# An antibody Fv against a bacterial tetratricopeptide repeat protein

The target is a bacterial tetratricopeptide repeat-containing protein, possibly a single domain of it. Its binding site spans several helices and nearby loops, mixing hydrophobic patches with polar and charged side chains.

Target sequence: MDETLTRINEGVQLHHQQGRREAARDLFAQVWEEIGGERGDPLHVCVLAHSMADVQDDVHEELLWDQRALAAADLLTDGRVAQAGVPMSVAALYPSLHLNLGECYRRLGDLDRARECLRQARAGIDALGDDAYGQLIRSGLDRLAQQLG

Starting Fv: VH: DVQLQESGPSLVKPSQTLSLTCSVTGDSSSSDDSSWIRKFPGNRLEYMGYVHILFHIYYNPSLKSRISITRDTSKNQYYLDLNSVTTEDTATYYCANDLVAYWGQGTLVTVSA VL: DIVLTQSPATLSVTPGNSVSLSCRASQSILKYLHWYQQKSHESPRLLIKAATTRLSGIPSRFSGSGSGTDFTLSINSVETEDFGMYFCQQIFSEPPTFGGGTKLEIK

This is the structural model for those sequences.
Amino acid sequence: MDETLTRINEGVQLHHQQGRREAARDLFAQVWEEIGGERGDPLHVCVLAHSMADVQDDVHEELLWDQRALAAADLLTDGRVAQAGVPMSVAALYPSLHLNLGECYRRLGDLDRARECLRQARAGIDALGDDAYGQLIRSGLDRLAQQLG
Amino acid sequence: DVQLQESGPSLVKPSQTLSLTCSVTGDSSSSDDSSWIRKFPGNRLEYMGYVHILFHIYYNPSLKSRISITRDTSKNQYYLDLNSVTTEDTATYYCANDLVAYWGQGTLVTVSA
Amino acid sequence: DIVLTQSPATLSVTPGNSVSLSCRASQSILKYLHWYQQKSHESPRLLIKAATTRLSGIPSRFSGSGSGTDFTLSINSVETEDFGMYFCQQIFSEPPTFGGGTKLEIK
């Protein structure tokens, strides 16, 4: 695992194991600057932005970071993902990214955009495997659909 | 097919950290998560947490301050650390890869003075 | 947390007879329920995913049904190798909780 991904993992552990959300945000902000922000390596930007979204207290900030993660995924190639040793396709990232955006829009009351995110996630759902991750994303999408009535 | 094997101590003293390793072998081109589950005396199962390849981590809130699940992709290994154990942490611990299909054999860990 | 209540806690059956095991969720989990079998001294084995989908290699005498809050695992013509513990698990919402189990034992 490269040094940048290792540092992102350190921040994720601060959040989940120790409950230190502010320390995790500070570490992620430092890494964000070091990789050149949105112009950094699309894999690093995508993973970092997703992780940063998870440590936000404000849904508007969470949405901004999830949007950055989606934008980075648009620049990511299967070749780059394989080079990093990640055993999944770029296409398999999109249902999760759209689920996260849809949840943010639902919490903000923008139900039209939430429904569009749900439609986008479902359009790509066949890229998900039939494993635990794929099942969790599928169940999350059905939960979002139920909430959006 | 994928095979999982838990390893680590079978006896841990109260207040210490319980550390277990899950080794993944077999035709494993793509396992992207690892979960830890424990079974208490009396057959109650508790889902402890998981780690996903892109650093998506979930910890059961009941364990949040004590649990760490980490991954070493170069060794195809996953690790569980459970801090500050008590006798109530005595259980059989399982690692599972892909929640739907593959569990290890389980390892009994006894917490006792 | 979504609570799964399994009943009965113990079910005694003579081989050859059929049984049904119940799992009830505290709220709708749609179809997102798994059934596991755990025999003595073995790890759990997934039998049924998504309420009704039998995994490859699982005998056809096992079947799952239900959705929403009420789920059933049926075993037609129980065989001696079927005795053990059966657990349901939901993966609809985190944490993915388990039921308390049903012990299937020889009558």

Numbering is sequential along each chain rather than by an antibody scheme. Residues marked VH or VL belong to the binder, and all others to the target. Structures and outcomes alike are computed, and none has been tested by experiment. Each mutant is compared with the parent sequence, the best design up to that point, and its swaps are kept only where stated.

## VL CDR3 and the helix from Gln135 to Gln146

Swapping VL phenylalanine 92 to tyrosine leaves predicted affinity about level. Both rings rest against Arg143, and the residue's backbone hydrogen bond to it persists. Tyrosine adds a hydrogen bond to Gln146 and a backbone bond to Ser139, perhaps worth little because water competes for the same groups.

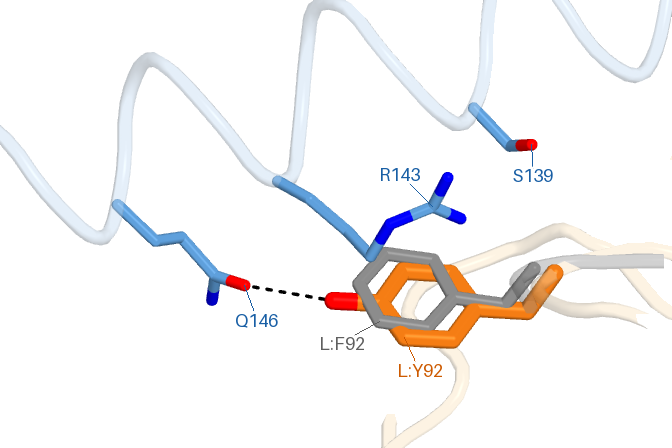
VL phenylalanine 92 to tyrosine near Ser139, Arg143 and Gln146, with the old side chain gray, the new one orange and target residues blue. In every panel, a dashed line is a polar contact in that particular model; the text goes by what most predictions agree on, which may be fewer bonds.

VL isoleucine 91 to lysine also brings no clear predicted change. Isoleucine lies against Gln135 and bonds to Ser139 through its backbone, whereas lysine only grazes Ser139. VH Leu99 picks up contact with Gln135, which may compensate, although VH Ile53 leaves Val86.

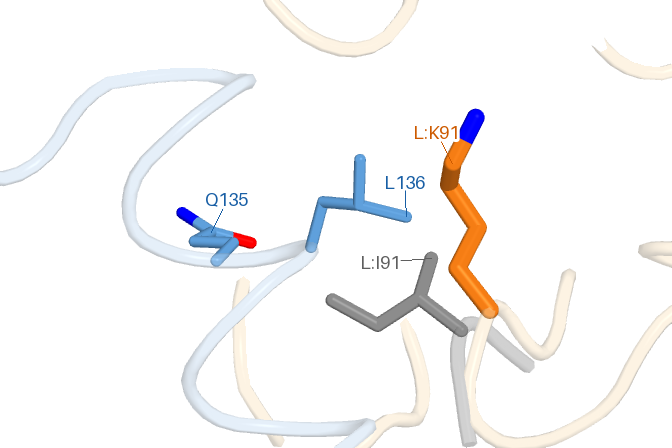
VL isoleucine 91 to lysine, shown with Gln135 and Leu136.

## VH CDR2 and the target's N-terminal helix

With VH tyrosine 59 to serine, the modelled interface holds steady. Tyrosine hydrogen-bonds to Gln13 and covers His16 and Gln17, which the short serine hardly reaches. VH Asp33 also loses its bond to the Tyr133 backbone, and VH Ile53 its contact with Val86. The contacts do not explain why these losses are tolerated.

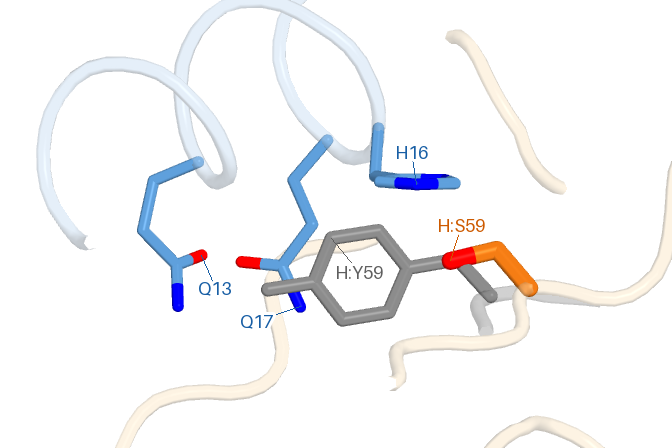
VH tyrosine 59 to serine beside Gln13, His16 and Gln17.

Combining VH leucine 54 to phenylalanine with VL phenylalanine 92 to leucine gives a predicted loss. In the parent sequence, VH Leu54 nestles against Met88 and Leu93, and VL Phe92 against Arg143. The mutant cannot be placed reliably on the target, so its contacts are unknown. A rigid ring may crowd the patch around Met88, but either swap could be responsible.

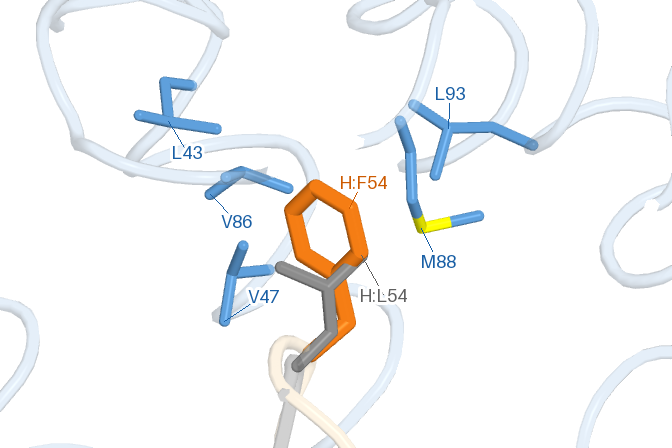
VH leucine 54 to phenylalanine among Val47, Val86, Met88 and Leu93.

VH phenylalanine 55 to threonine, together with VH aspartate 98 to asparagine, is predicted to make little difference. The phenylalanine spreads over Met1, Leu5, Ile8, Asn9, Val12 and Val47, while threonine retains only Asn9. VH residue 98 stays at the fringe of Asp130 and Asp131, and VH Leu99 gains Gln135. The ring's broad contact thus seems dispensable here, unless the other swap masks its loss.

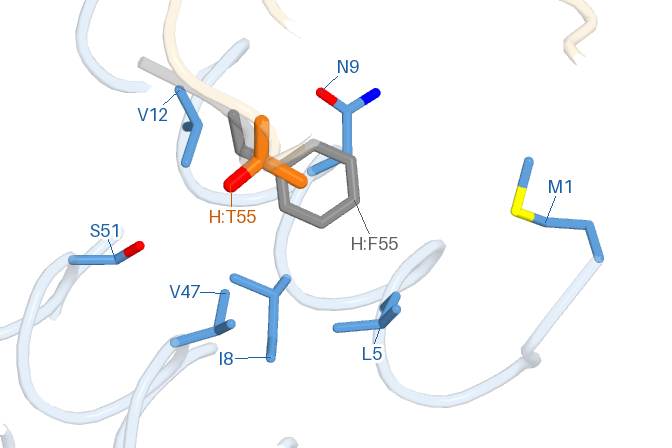
VH phenylalanine 55 to threonine with Met1, Leu5, Ile8, Asn9, Val12 and Val47.

## The acidic loop and its neighboring helix

Pairing VH aspartate 32 to asparagine with VL isoleucine 91 to leucine is predicted to boost binding. The aspartate sits close to Asp131, a like charge, while the neutral asparagine lightly brushes Pro87, Met88 and Asp131. VL Leu91 gives up the backbone bond to Ser139 in this model but reaches Ala132 and Leu136 as well as Gln135, and VH Leu99 shifts from Ala132 to Gln135. Relieved repulsion and a closer hydrophobic fit are both plausible causes. Both swaps enter the parent sequence.

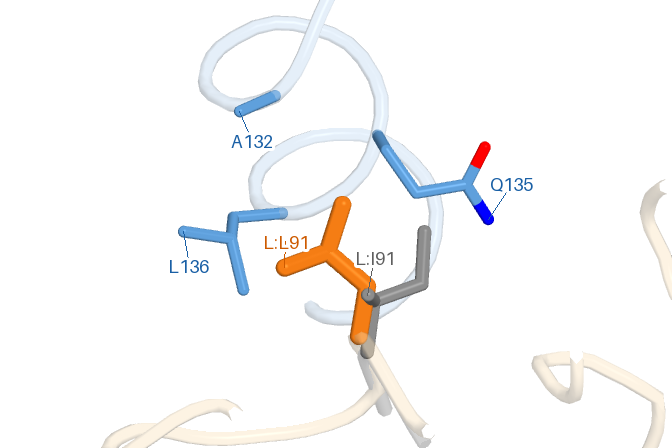
VL isoleucine 91 to leucine next to Ala132, Gln135 and Leu136.

Predicted affinity scarcely moves for VL histidine 34 to asparagine plus VL phenylalanine 92 to methionine. VL residue 34 loses what was only a glancing contact with Gln135. Methionine drops the backbone bond to Ser139 but keeps both the backbone bond and the side-chain contact with Arg143, suggesting that a flexible nonpolar chain can stand in for the ring.

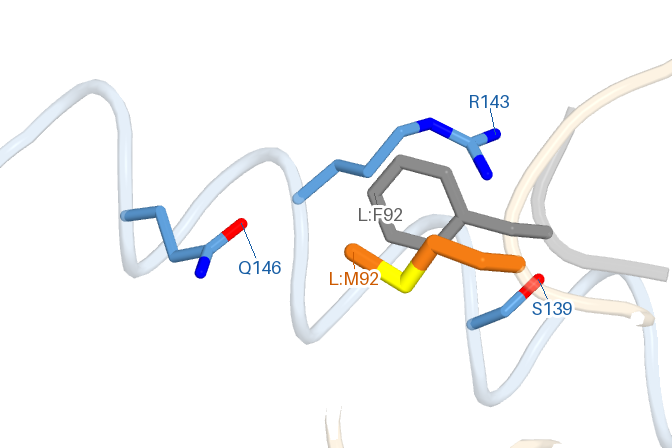
VL phenylalanine 92 to methionine with Ser139, Arg143 and Gln146.

The mutant carrying VL tyrosine 32 to serine and VL serine 93 to glycine shows a large predicted loss. VL Tyr32 lies along Gln135, Arg138, Ser139 and Asp142, hydrogen-bonding to Asp142 and the Arg138 backbone, while VL Ser93 merely skims Arg143. No dependable binding arrangement emerges for the mutant. Removing the tyrosine is the likelier cause, though glycine could also loosen VL CDR3.

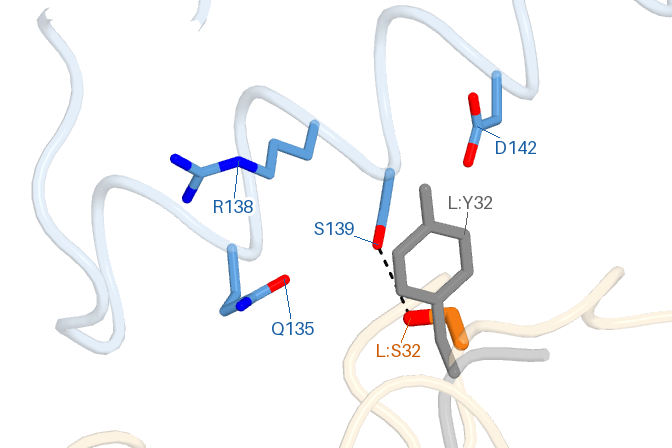
VL tyrosine 32 to serine alongside Gln135, Arg138, Ser139 and Asp142.

## The hydrophobic patch at Val47 and its surroundings

The modelled interface improves with VH phenylalanine 55 to tryptophan and VL phenylalanine 92 to tryptophan. VH residue 55 keeps Val47 but trades Met1, Leu5, Asn9 and Val12 for His50 and Leu93. VL Trp92 preserves the backbone bonds to Ser139 and Arg143, and its side chain extends beyond Arg143 onto Ser139, Asp142 and Gln146. The larger rings probably cover more surface, though their separate shares are unknown. Both are carried forward.

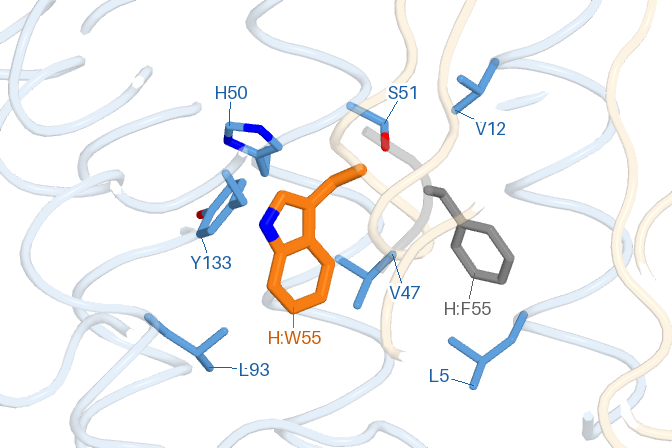
VH phenylalanine 55 to tryptophan with Leu5, Val12, Val47, His50 and Leu93.

Swapping VH tryptophan 55 to phenylalanine along with VH aspartate 98 to asparagine yields neither a predicted gain nor a loss. The ring returns to Met1, Leu5, Asn9 and Val12, still touching Val47. VH residue 98 eases away from Asp131, and VH Lys64 leaves His16. Either aromatic appears to serve, which hints that VL Trp92 contributes to the preceding gain without proving it.

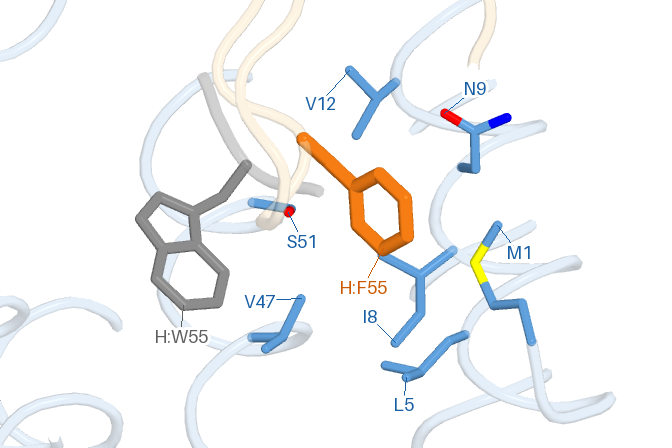
VH tryptophan 55 to phenylalanine with Met1, Leu5, Asn9, Val12 and Val47.

VH tyrosine 59 to methionine with VL leucine 30 to methionine is likewise neutral in the prediction. VH Met59 makes no lasting target contact and VH Ile67 loses its backbone bond to Gln17, while VL residue 30 still meets Asp142. Possibly offsetting the losses, VH Asn32 settles against Met88, VH Trp55 bonds to Tyr133, and VH Asp33 bonds to that residue's backbone.

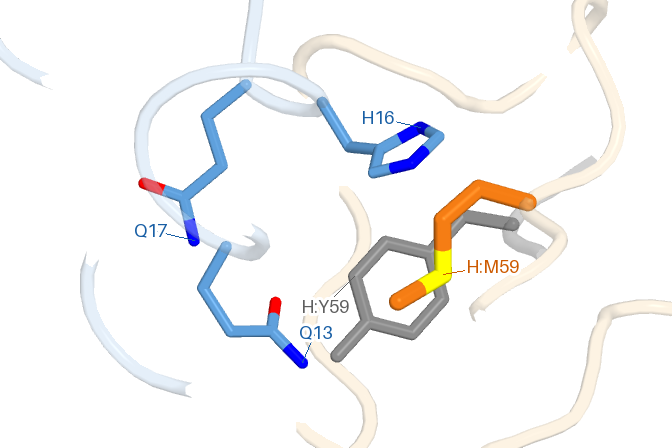
VH tyrosine 59 to methionine near Gln13, His16 and Gln17.

Predicted affinity falls when VH tryptophan 55 to asparagine accompanies VH tyrosine 59 to glutamine. The small amide abandons His50 and Leu93 and only brushes Asn9, Val12 and Val47. VH Gln59 replaces the tyrosine's contacts with a bond to the His16 backbone, while VH Lys64 and VH Ile67 lose His16 and Gln17, respectively. Each position tolerates a small polar residue in an earlier mutant, so the cost may come from weakening both at once.

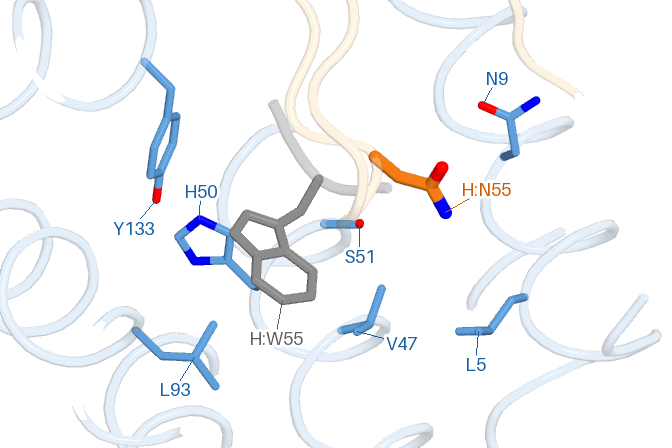
VH tryptophan 55 to asparagine with Asn9, Val47, His50 and Leu93.

## Around Asp131, Tyr133 and Met88

On its own, VH aspartate 98 to asparagine leaves the modelled interface essentially as good as before. Contact with Asp131 fades to a light touch on it and Asp130, while VH Trp55 exchanges His50 for Leu5 and Asn9. Removing a negative charge near this acidic loop is apparently not always enough to help.

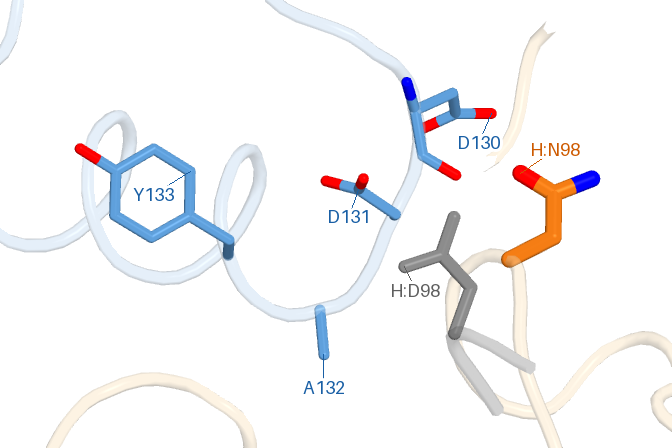
VH aspartate 98 to asparagine beside Asp130, Asp131, Ala132 and Tyr133.

VH histidine 56 to aspartate produces a predicted gain. Both side chains touch Tyr133, and the new carboxylate lies near the target's Asp54, which would ordinarily be unfavorable. The benefit may be indirect: VH Trp55 now reaches Leu97 and hydrogen-bonds to Tyr133, and VH Asp33 bonds to the Tyr133 backbone, although VH Lys64 and VH Ile67 let go of His16 and Gln17. The shorter side chain may allow the loop to seat more closely. This mutant becomes the parent sequence.

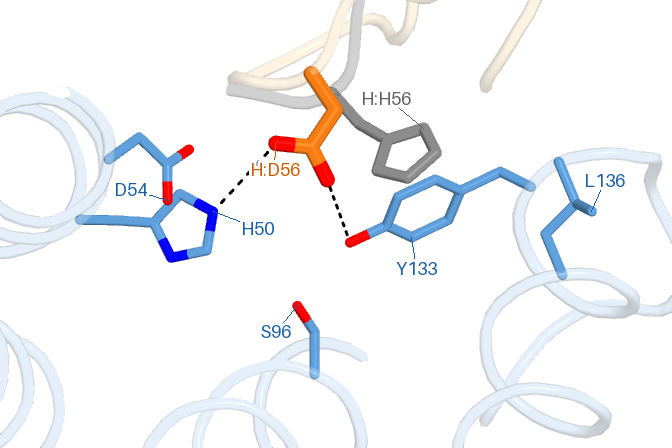
VH histidine 56 to aspartate with the target's His50, Asp54, Ser96, Tyr133 and Leu136.

The swap of VH histidine 52 to threonine is predicted to diminish binding. Histidine bridges Met88 and Tyr133, whereas threonine reaches only Tyr133. VH Leu54 moves from Val86 to Leu93, and VH Trp55 slips from Cys46 and His50 toward Leu5 and Asn9. The imidazole ring therefore seems to help position its neighbors as well as make its own contacts.

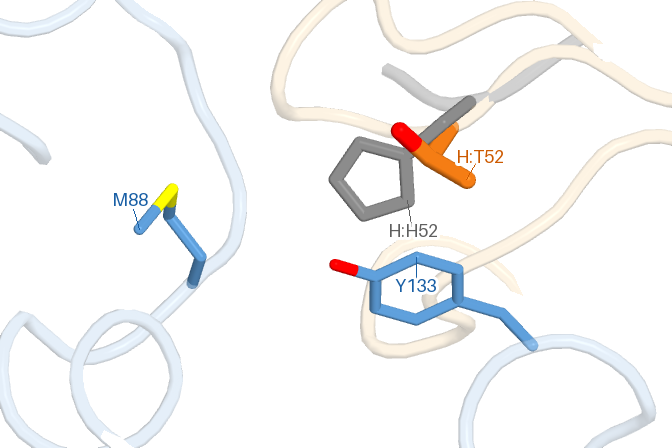
VH histidine 52 to threonine with Met88 and Tyr133.

With VH serine 30 to threonine and VH histidine 52 to threonine together, the modelled interface deteriorates. VH residue 30 loosens its contact with Pro87, and VH Thr52 again misses Met88. VH Trp55 loses Cys46, His50 and Leu93, and the new contacts, including a backbone bond from VH Ile67 to Gln17, do not appear to compensate. Since the histidine swap alone gives a predicted loss, it could account for this one.

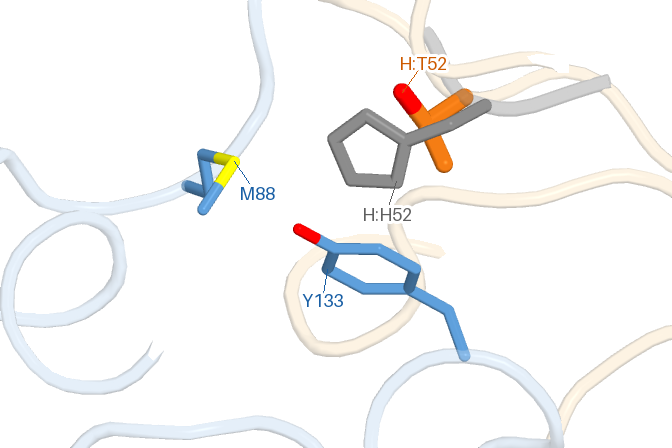
VH histidine 52 to threonine in the double mutant, shown with Met88 and Tyr133.

A predicted loss follows VH asparagine 32 to phenylalanine combined with VH tryptophan 55 to leucine. VH residue 32 shifts from Met88 to Pro87, and VH Leu54 also loses Met88. VH Leu55 keeps Leu93 but gives up Cys46, Val47, His50, Leu97 and the hydrogen bond to Tyr133. Small contact gains elsewhere, including at Gln135 and Ala132, seem insufficient. Lost packing and added bulk near Met88 could each contribute.

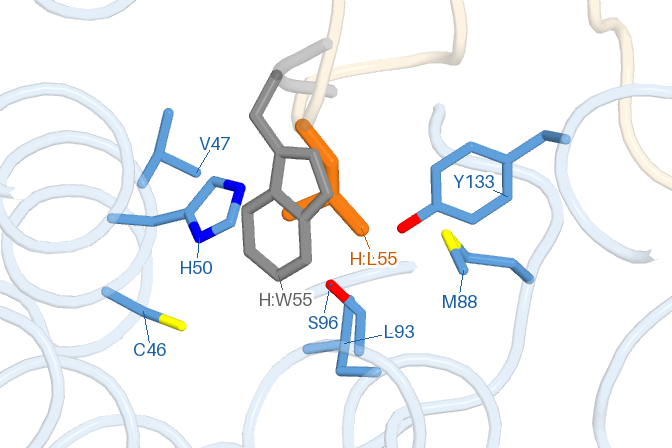
VH tryptophan 55 to leucine among Cys46, Val47, His50, Leu93 and Tyr133.

## What the target wants from a binder

The best design carries Asn32, Trp55 and Asp56 in VH, and Leu91 and Trp92 in VL. It shows a large predicted gain over the starting Fv, although its modelled interface is only moderately certain.

Best design: VH: DVQLQESGPSLVKPSQTLSLTCSVTGDSSSSNDSSWIRKFPGNRLEYMGYVHILWDIYYNPSLKSRISITRDTSKNQYYLDLNSVTTEDTATYYCANDLVAYWGQGTLVTVSA VL: DIVLTQSPATLSVTPGNSVSLSCRASQSILKYLHWYQQKSHESPRLLIKAATTRLSGIPSRFSGSGSGTDFTLSINSVETEDFGMYFCQQLWSEPPTFGGGTKLEIK

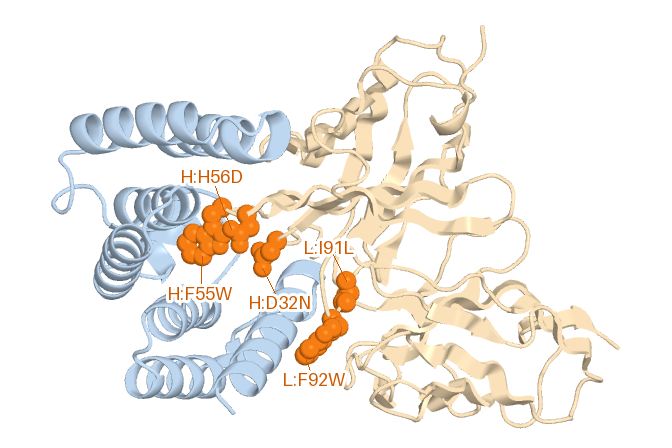
The whole final complex, with the target pale blue, the binder pale orange and side chains that differ from the start as orange spheres.

The predictions favor a binder that grips two regions. In VH CDR2, they favor His52 spanning Met88 and Tyr133, Leu54 against Val86 and Met88, and an aromatic at position 55 by Val47. Aspartate at VH 56 is the only swap with a predicted gain of its own, despite the like charge nearby. Along the helix from Gln135 to Gln146, they favor VL Tyr32 for its ring and hydrogen bonds, leucine at VL 91 and a broad ring at VL 92. Neutral asparagine at VH 32 appears to suit the neighborhood of Asp131, while VL Lys49 forms a salt bridge with Asp130. Support for most of these choices comes from paired swaps.

VH 59 and VH 98 appear more permissive. The predictions argue most directly against threonine at VH 52, and most strongly against shrinking VL Tyr32 together with VL Ser93. They also disfavor, with the cause less certain, the pairs that put phenylalanine at VH 32 or VH 54, or small polar residues at both VH 55 and VH 59.